Nanobody variants against a DUF4468 domain-containing protein

A surface that mixes aromatic rings and sulfur-containing side chains with charged and polar groups sets a binder two tasks: covering the greasy parts closely, and compensating any polar group that it takes away from water. This largely helical site, on a DUF4468 domain-containing protein from Gammaproteobacteria, posed both to a nanobody of 122 residues. All structures here were modelled, and all effects on binding were predicted from those models rather than measured.

The target sequence: MHKLVGALLLVSLIMACSTSTEFGSQFGDTEKLQAAEALIDAFYSFDAKELESKLATASSSISSLVYYQGWAEGGNYKIVERKPCQFSESNVVRCPITVEDDPMLALGIDFNVTDTFEISFRDDKIASVKTSSNDMQIYYDARDWVMKEMPDLIAQPCQGFFDGGPTPGACAKAMAEGYARFSAAVNK

The starting nanobody: EVQLLESGGGEVQPGGSLRLSCAASGSAFSSYWMSWYRQAPGKQREWVSTINTGGRTAYAESVKGRFTISRDNAKNTLYLQMSSLRAEDTAVYYCARFEVVEGRYPKFIIYWGQGTLVTVKP

Here is the predicted structure of the unmutated complex.
Amino acid sequence: MHKLVGALLLVSLIMACSTSTEFGSQFGDTEKLQAAEALIDAFYSFDAKELESKLATASSSISSLVYYQGWAEGGNYKIVERKPCQFSESNVVRCPITVEDDPMLALGIDFNVTDTFEISFRDDKIASVKTSSNDMQIYYDARDWVMKEMPDLIAQPCQGFFDGGPTPGACAKAMAEGYARFSAAVNK
Amino acid sequence: EVQLLESGGGEVQPGGSLRLSCAASGSAFSSYWMSWYRQAPGKQREWVSTINTGGRTAYAESVKGRFTISRDNAKNTLYLQMSSLRAEDTAVYYCARFEVVEGRYPKFIIYWGQGTLVTVKP
Repeated sequence: MHKLVGALLLVSLIMACSTSTEFGSQFGDTEKLQAAEALIDAFYSFDAKELESKLATASSSISSLVYYQGWAEGGNYKIVERKPCQFSESNVVRCPITVEDDPMLALGIDFNVTDTFEISFRDDKIASVKTSSNDMQIYYDARDWVMKEMPDLIAQPCQGFFDGGPTPGACAKAMAEGYARFSAAVNK
Repeated sequence: EVQLLESGGGEVQPGGSLRLSCAASGSAFSSYWMSWYRQAPGKQREWVSTINTGGRTAYAESVKGRFTISRDNAKNTLYLQMSSLRAEDTAVYYCARFEVVEGRYPKFIIYWGQGTLVTVKP
């Protein structure tokens, strides 16, 4: 059954990537966007159990996301702009969230970082979640400086998470103080 | 595989001194933060001291001025010089290696040694 009796039908809508696109819009796209938005809500609730519940089908992402949630809570992350989640390709949803945070505020620069959650679906369920950020280089320069110059400040709070100690939140608070000290040192 | 082997523990009188060593296997010892922890009977493991890749040090308040952490990167060895020892310093002492996971924030994977017992007699 072929669209092309000969060559004409070869040109037809198999090229219909548009047809593929239409098939990619089938039942379930609204539910995937809703699941993505619910994941973002759970992340910024700063409730680890709520976040884990939204990752039940994405167990490989739980540890890293729960860690980052603790960092974000301790860094006092506040949403300043939340764009709707959108498909970036079939079964991949991207959710850009622009935040104000204590580490960045401590650097004294007029910049709000945008974190993008990339949510991959399989069988209409969340299969994995990755994050990325548009950090400025000064953020990494400050991190490296604090790591090198101020072990007293961060050795305990940034090591205890995996040893049953404080959450990464204590680490985020200590790093924000370190970034303030970096800013003061650079501005002398 | 990473292996951390502590030695130098033993019995000592109050006010005495001991030097603990931790021999590390594996490559790139100089690229890791190294720490000492201790665990007294019936207590949680507690942080004692850290030395970073640049040789800067940090100490728990309970050991400041009495303990000195150091490292010899050529020998892949971490040290803890303990002096003015007290009964409350009695514990199993653990060497720990901290591997930084790349990313936006400092996150560590921690590798533990087997521990060496320090006993400060009454």

Numbering is sequential along each chain and follows no antibody scheme. Each design made one change to the running best, which at first was the starting nanobody.

The first design changed W to M at position 33 in CDR1, where the indole lay against the target's M147, P151, I154 and A155. The model said this greatly weakened the interface. The variant could not be placed reliably, suggesting that a flexible chain was a poor substitute for a broad ring on this helical patch.

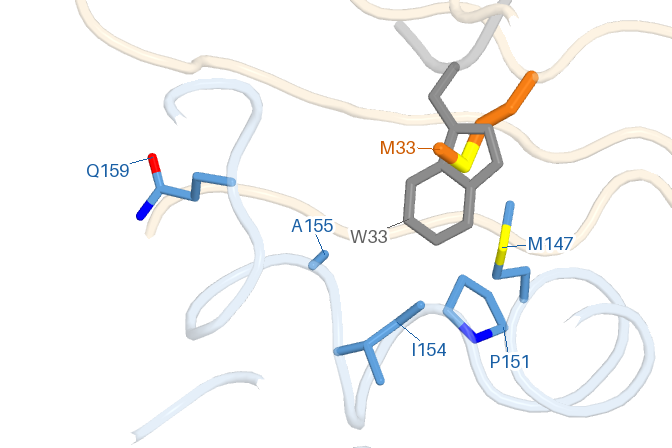
W to M at position 33, with the old side chain in gray, the new one in orange, and target residues M147, P151, I154, A155 and Q159 in blue. Dashes in these pictures mark polar contacts in a single prediction; the text follows the consensus of the predictions, so the two can differ.

In CDR3, G to T at position 103 replaced a residue whose backbone hydrogen-bonded to the target's R143. Predicted binding showed a loss relative to the running best. No dependable pose emerged, but a branched side chain may have restricted a loop shape that glycine adopted easily.

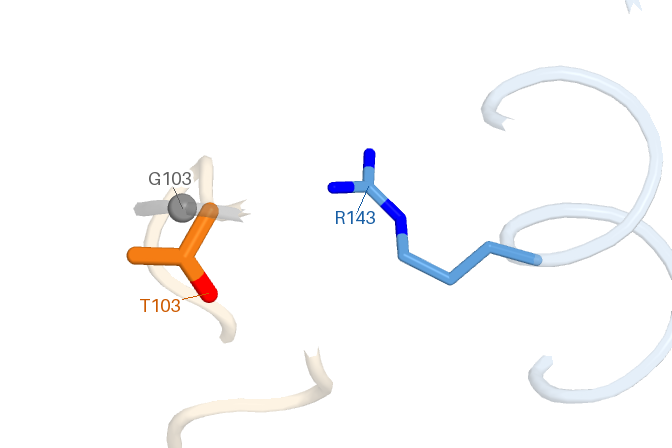
G to T at position 103, beside target residue R143.

F to Y at position 98 added a hydroxyl to a CDR3 ring that rested on the target's Q159. Bearing this change, the nanobody was predicted to bind about as strongly as before. The tyrosine only grazed Q159, so the hydroxyl apparently offered nothing useful, and phenylalanine stayed.

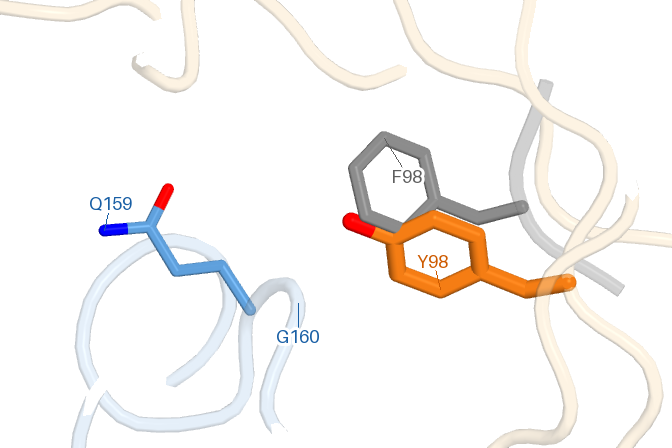
F to Y at position 98, with target residues Q159 and G160.

W to S at position 33 put a small polar residue where the indole had covered the target's M147, P151, I154 and A155. The change was predicted to weaken binding severely. As with methionine, the binding geometry was uncertain, and together the two results pointed to a need for a large, flat hydrophobic surface.

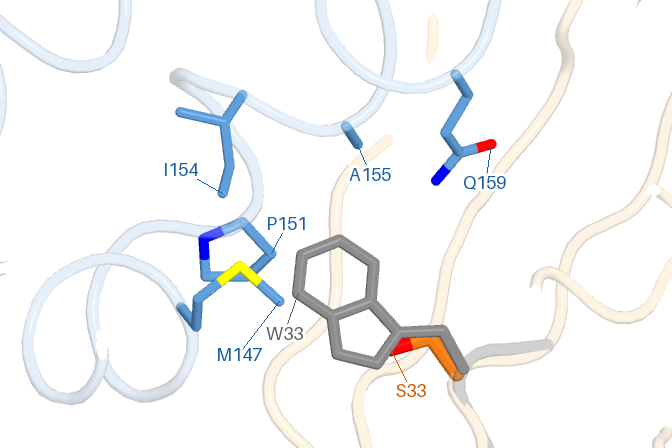
W to S at position 33, with the variant laid onto the earlier design's pose near target residues M147, P151, I154, A155 and Q159.

P to V at position 106 altered a CDR3 residue that sat among the target's W71, M147, C171 and M175 and made a backbone hydrogen bond to its Y67. According to the model, the interface became much stronger, and this design became the running best. Valine kept the hydrogen bond and the contacts with W71, C171 and M175, while trading M147 for the target's R143 and C158. Elsewhere, the nanobody's Q44 met the target's D163, and its R104 met the target's Y68. Valine probably fitted this hydrophobic hollow better, although freeing the backbone from the proline ring may also have helped.

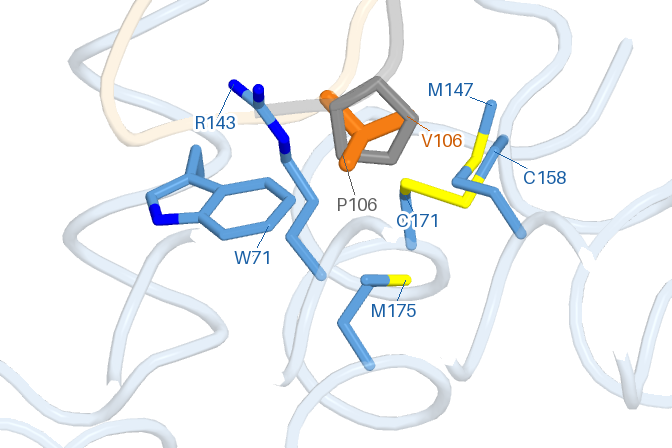
P to V at position 106, among target residues W71, R143, M147, C158, C171 and M175.

With V106 in place, V to L at position 100 lengthened a CDR3 side chain that only just reached the target's M147. Computed binding showed a gain over the running best, and the change was carried forward. Leucine lay against both M147 and R143 of the target. Its extra reach seemed to outweigh the loss of the backbone hydrogen bond from the nanobody's G103 to R143.

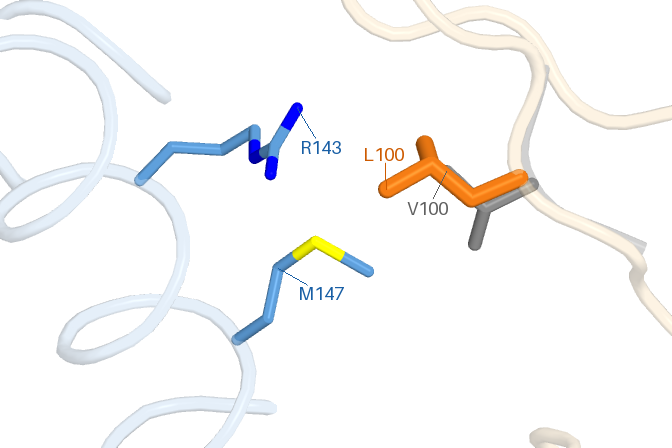
V to L at position 100, with target residues R143 and M147.

R to K at position 104 exchanged one positive residue for another in CDR3. On the target, the arginine touched Y68, V113, D135 and Y139, formed salt bridges with D101 and D135, and hydrogen-bonded to Y77 and, through its own backbone, to Y139. With lysine, the nanobody was expected to bind far less strongly. Both hydrogen bonds and the D135 salt bridge survived, but lysine paired with the target's D115 instead of D101, and gave up packing on V113 and D135 while gaining Y140. The target's R143 also lost the nanobody's L100 and regained its bond to G103. Charge alone was apparently insufficient, perhaps because this pocket suited the flat guanidinium group with its several hydrogen-bond donors.

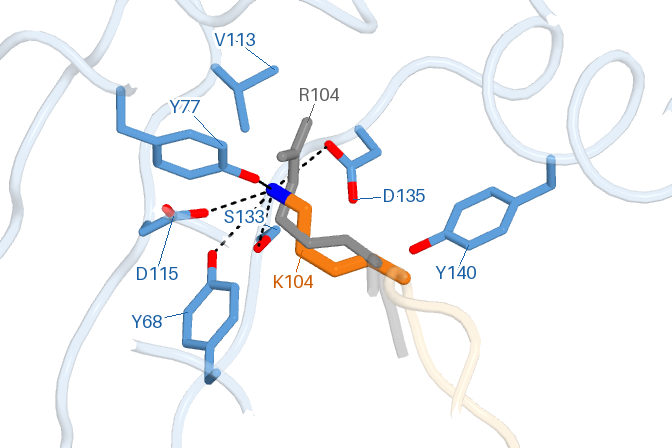
R to K at position 104, with target residues including Y68, Y77, V113, D115 and D135.

In CDR2, A to D at position 58 replaced a methyl group that lay against the target's D152. This sharply weakened predicted binding. The aspartate made only glancing contact with D152 and A155, and the nanobody's T50 came away from A155, although its R56 gained a hydrogen bond to the backbone of the target's E149. Repulsion between neighbouring carboxylates was the likely cause.

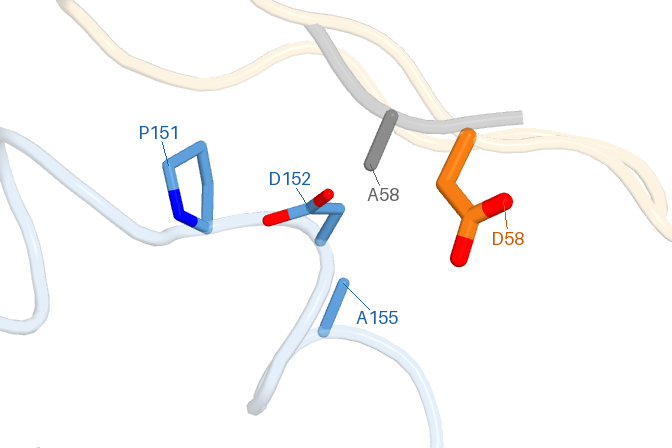
A to D at position 58, facing target residues P151, D152 and A155.

R to T at position 104 put a short, neutral residue in place of the arginine that bridged the target's D101 and D135. The model indicated a much weaker interface. It gave no trustworthy pose, but threonine presumably lacked both the reach and the charge to engage those aspartates.

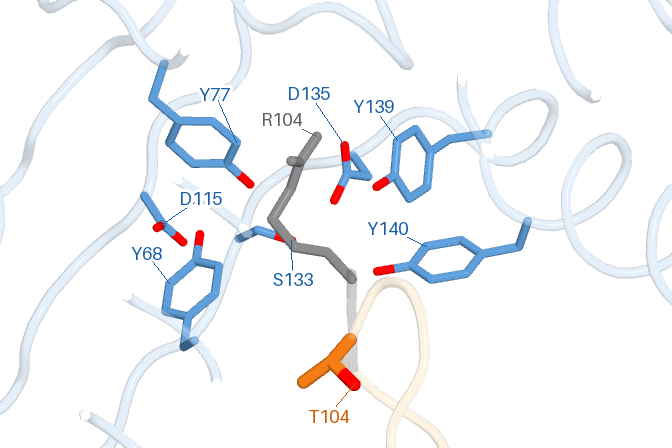
R to T at position 104, with the variant laid onto the earlier design's pose near target residues including Y68, Y77, D135 and Y139.

F to I at position 108 replaced a CDR3 ring in contact with the target's M147 and C158. When binding was computed, the result was a large loss relative to the running best. Isoleucine kept C158 and gained a backbone-to-backbone hydrogen bond with the target's G160, but lost M147. The target's R143 again exchanged its contact with the nanobody's L100 for a bond to G103. The ring's span across two sulfur-containing residues seemed to be worth more than the added hydrogen bonds.

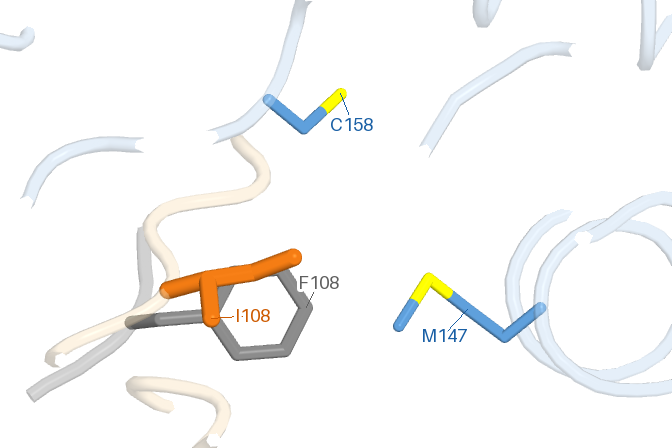
F to I at position 108, with target residues M147 and C158.

R to L at position 56 removed a CDR2 arginine that lay along the target's E149 and P151 and formed a salt bridge with E149. Carrying leucine, the nanobody had essentially unchanged predicted affinity, and the change was not kept. Leucine touched the same two residues without the salt bridge, which suggested that the ion pair added little beyond what nonpolar contact could supply.

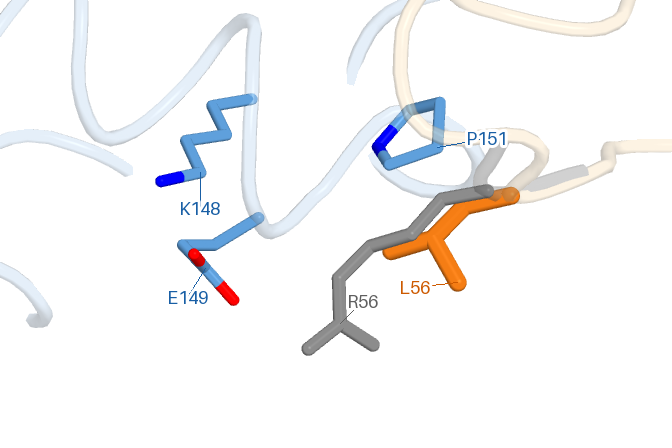
R to L at position 56, beside target residues K148, E149 and P151.

F to W at position 98 enlarged the ring resting on the target's Q159. The change improved predicted binding and joined V106 and L100 in the running best. Tryptophan held on to Q159 and also reached the target's A155. The fused ring probably covered surface that neither phenylalanine nor tyrosine could.

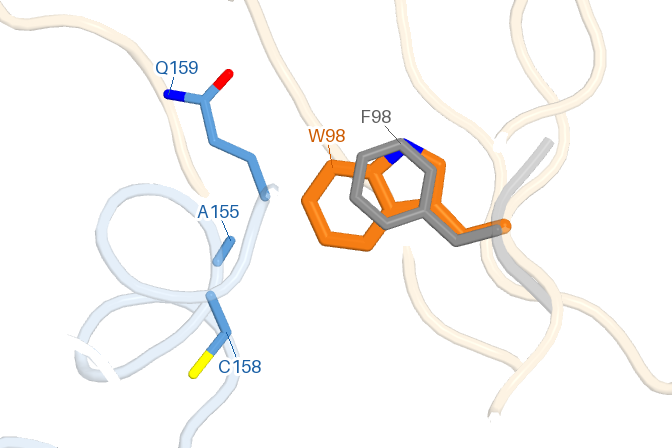
F to W at position 98, with target residues A155, C158 and Q159.

I to S at position 110 shrank a CDR3 residue that merely brushed the target's Q159. In the model, this weakened the interface. Serine made no consistent contact with the target, and the nanobody's W98 lost its hold on the target's A155. New hydrogen bonds, from the nanobody's S35 and T50 to Q159 and from its G103 to R143, did not make up the difference. Isoleucine may have acted indirectly, with its bulk helping to position W98.

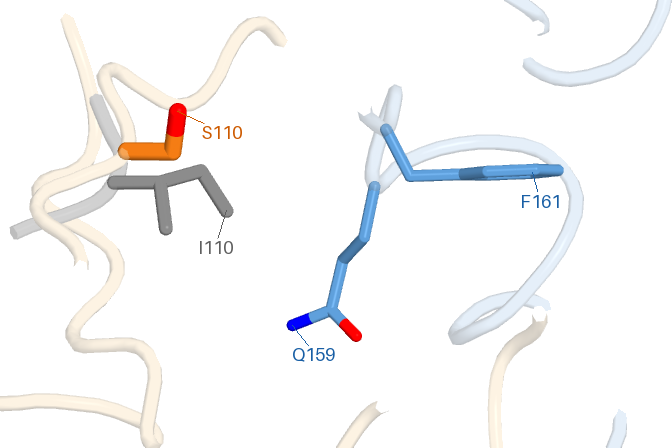
I to S at position 110, near target residues Q159 and F161.

I to M at position 110 put a longer, unbranched chain at the same light contact with the target's Q159. The calculation showed parity with the running best, so isoleucine stayed. Methionine and the nanobody's Y37 both settled against Q159, while its R45 lost the target's F162. These shifts may have cancelled, with either hydrophobic residue providing enough bulk.

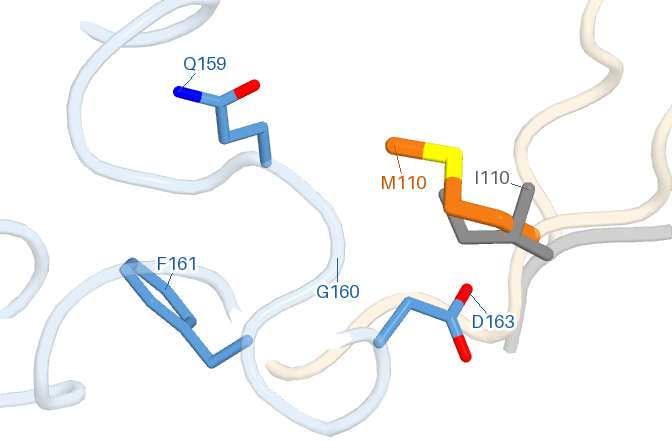
I to M at position 110, with target residues Q159, G160, F161 and D163.

R to Y at position 104 placed a phenol where arginine had bonded to the target's Y77, D101, D135 and Y139. With this change, the nanobody was predicted to bind less strongly. Tyrosine lost those bonds but kept contact with the target's Y68, lay against S132 and S133, and hydrogen-bonded to T131. The nanobody's W98 gained the target's C158 and its G103 bonded to R143, while its R45 lost F162. The alternative contacts may explain why the penalty was milder than with lysine or threonine.

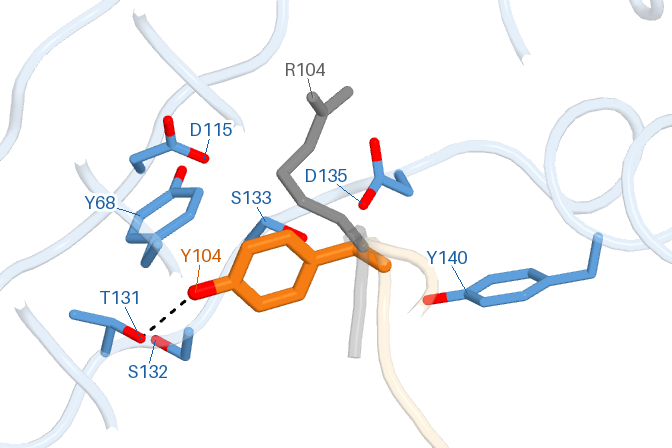
R to Y at position 104, with target residues including Y68, T131, S132, S133 and D135.

R to F at position 104 replaced the same arginine, and its salt bridges to the target's D101 and D135, with a nonpolar ring. This greatly weakened modelled binding. Phenylalanine lay against the target's S64 and Y67 instead, while the nanobody's Y105 left Y67 for D135 and Y139, hydrogen-bonding to D135. The nanobody's R45 also lost the target's F162. The loop apparently rearranged to offer the pocket a polar group, which phenylalanine could not provide.

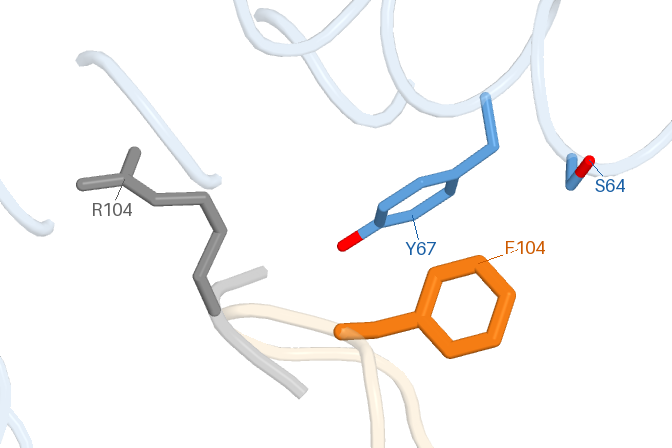
R to F at position 104, with the old binder laid onto the new pose beside target residues S64 and Y67.

K to I at position 107 changed a CDR3 residue lying against the target's Y67. The model reported a weaker interface. Isoleucine still touched Y67, and the nanobody's V106 gained the target's M147 and its G103 bonded to R143, while its Y37 lost F162. These contacts did not clearly explain the loss.

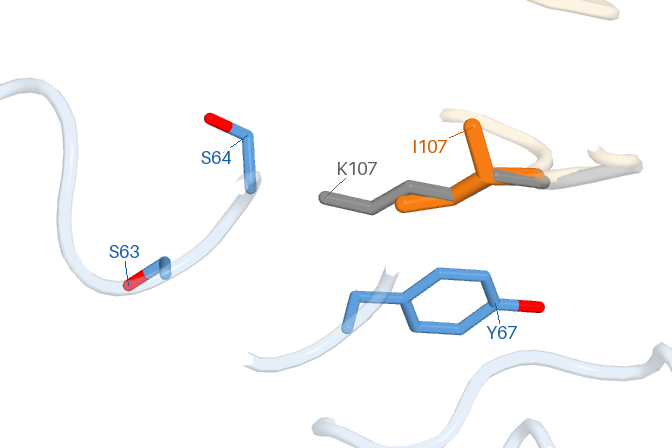
K to I at position 107, with target residues S63, S64 and Y67.

The best design overall combined P to V at position 106, V to L at position 100 and F to W at position 98. It was predicted to bind far better than the starting nanobody, and its interface was modelled with confidence.

Its sequence: EVQLLESGGGEVQPGGSLRLSCAASGSAFSSYWMSWYRQAPGKQREWVSTINTGGRTAYAESVKGRFTISRDNAKNTLYLQMSSLRAEDTAVYYCARWELVEGRYVKFIIYWGQGTLVTVKP

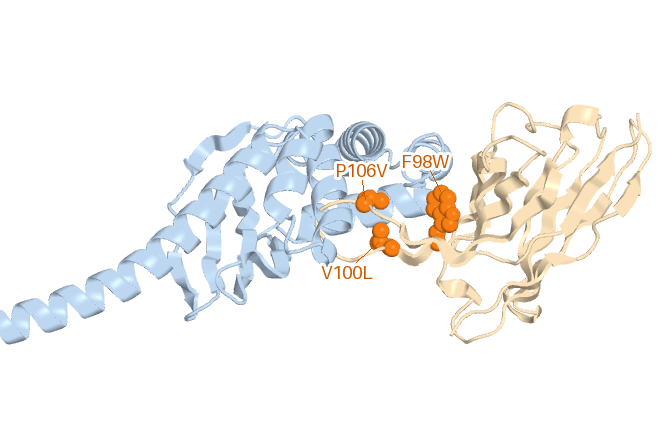
The whole final complex, with the target in pale blue, the nanobody in pale orange, and the side chains that differ from the start as orange spheres.

Against this target, the predictions favored well-fitted hydrophobic side chains together with one specific charged anchor. That anchor was arginine at nanobody position 104, paired with the target's D101 and D135, and no replacement tried matched it. The preferred packing came from tryptophan at 33 on the target's patch from M147 to A155, valine at 106 beside its W71, C171 and M175, and phenylalanine at 108 across its M147 and C158. Leucine at 100 and tryptophan at 98 extended that coverage. Position 56 accepted arginine or leucine, and position 110 isoleucine or methionine, while glycine at 103 and lysine at 107 were better left alone. The predictions argued against removing the rings at 33 or 108, placing an acid at 58 opposite the target's D152, putting a small polar residue at 110, or treating lysine as interchangeable with arginine at 104.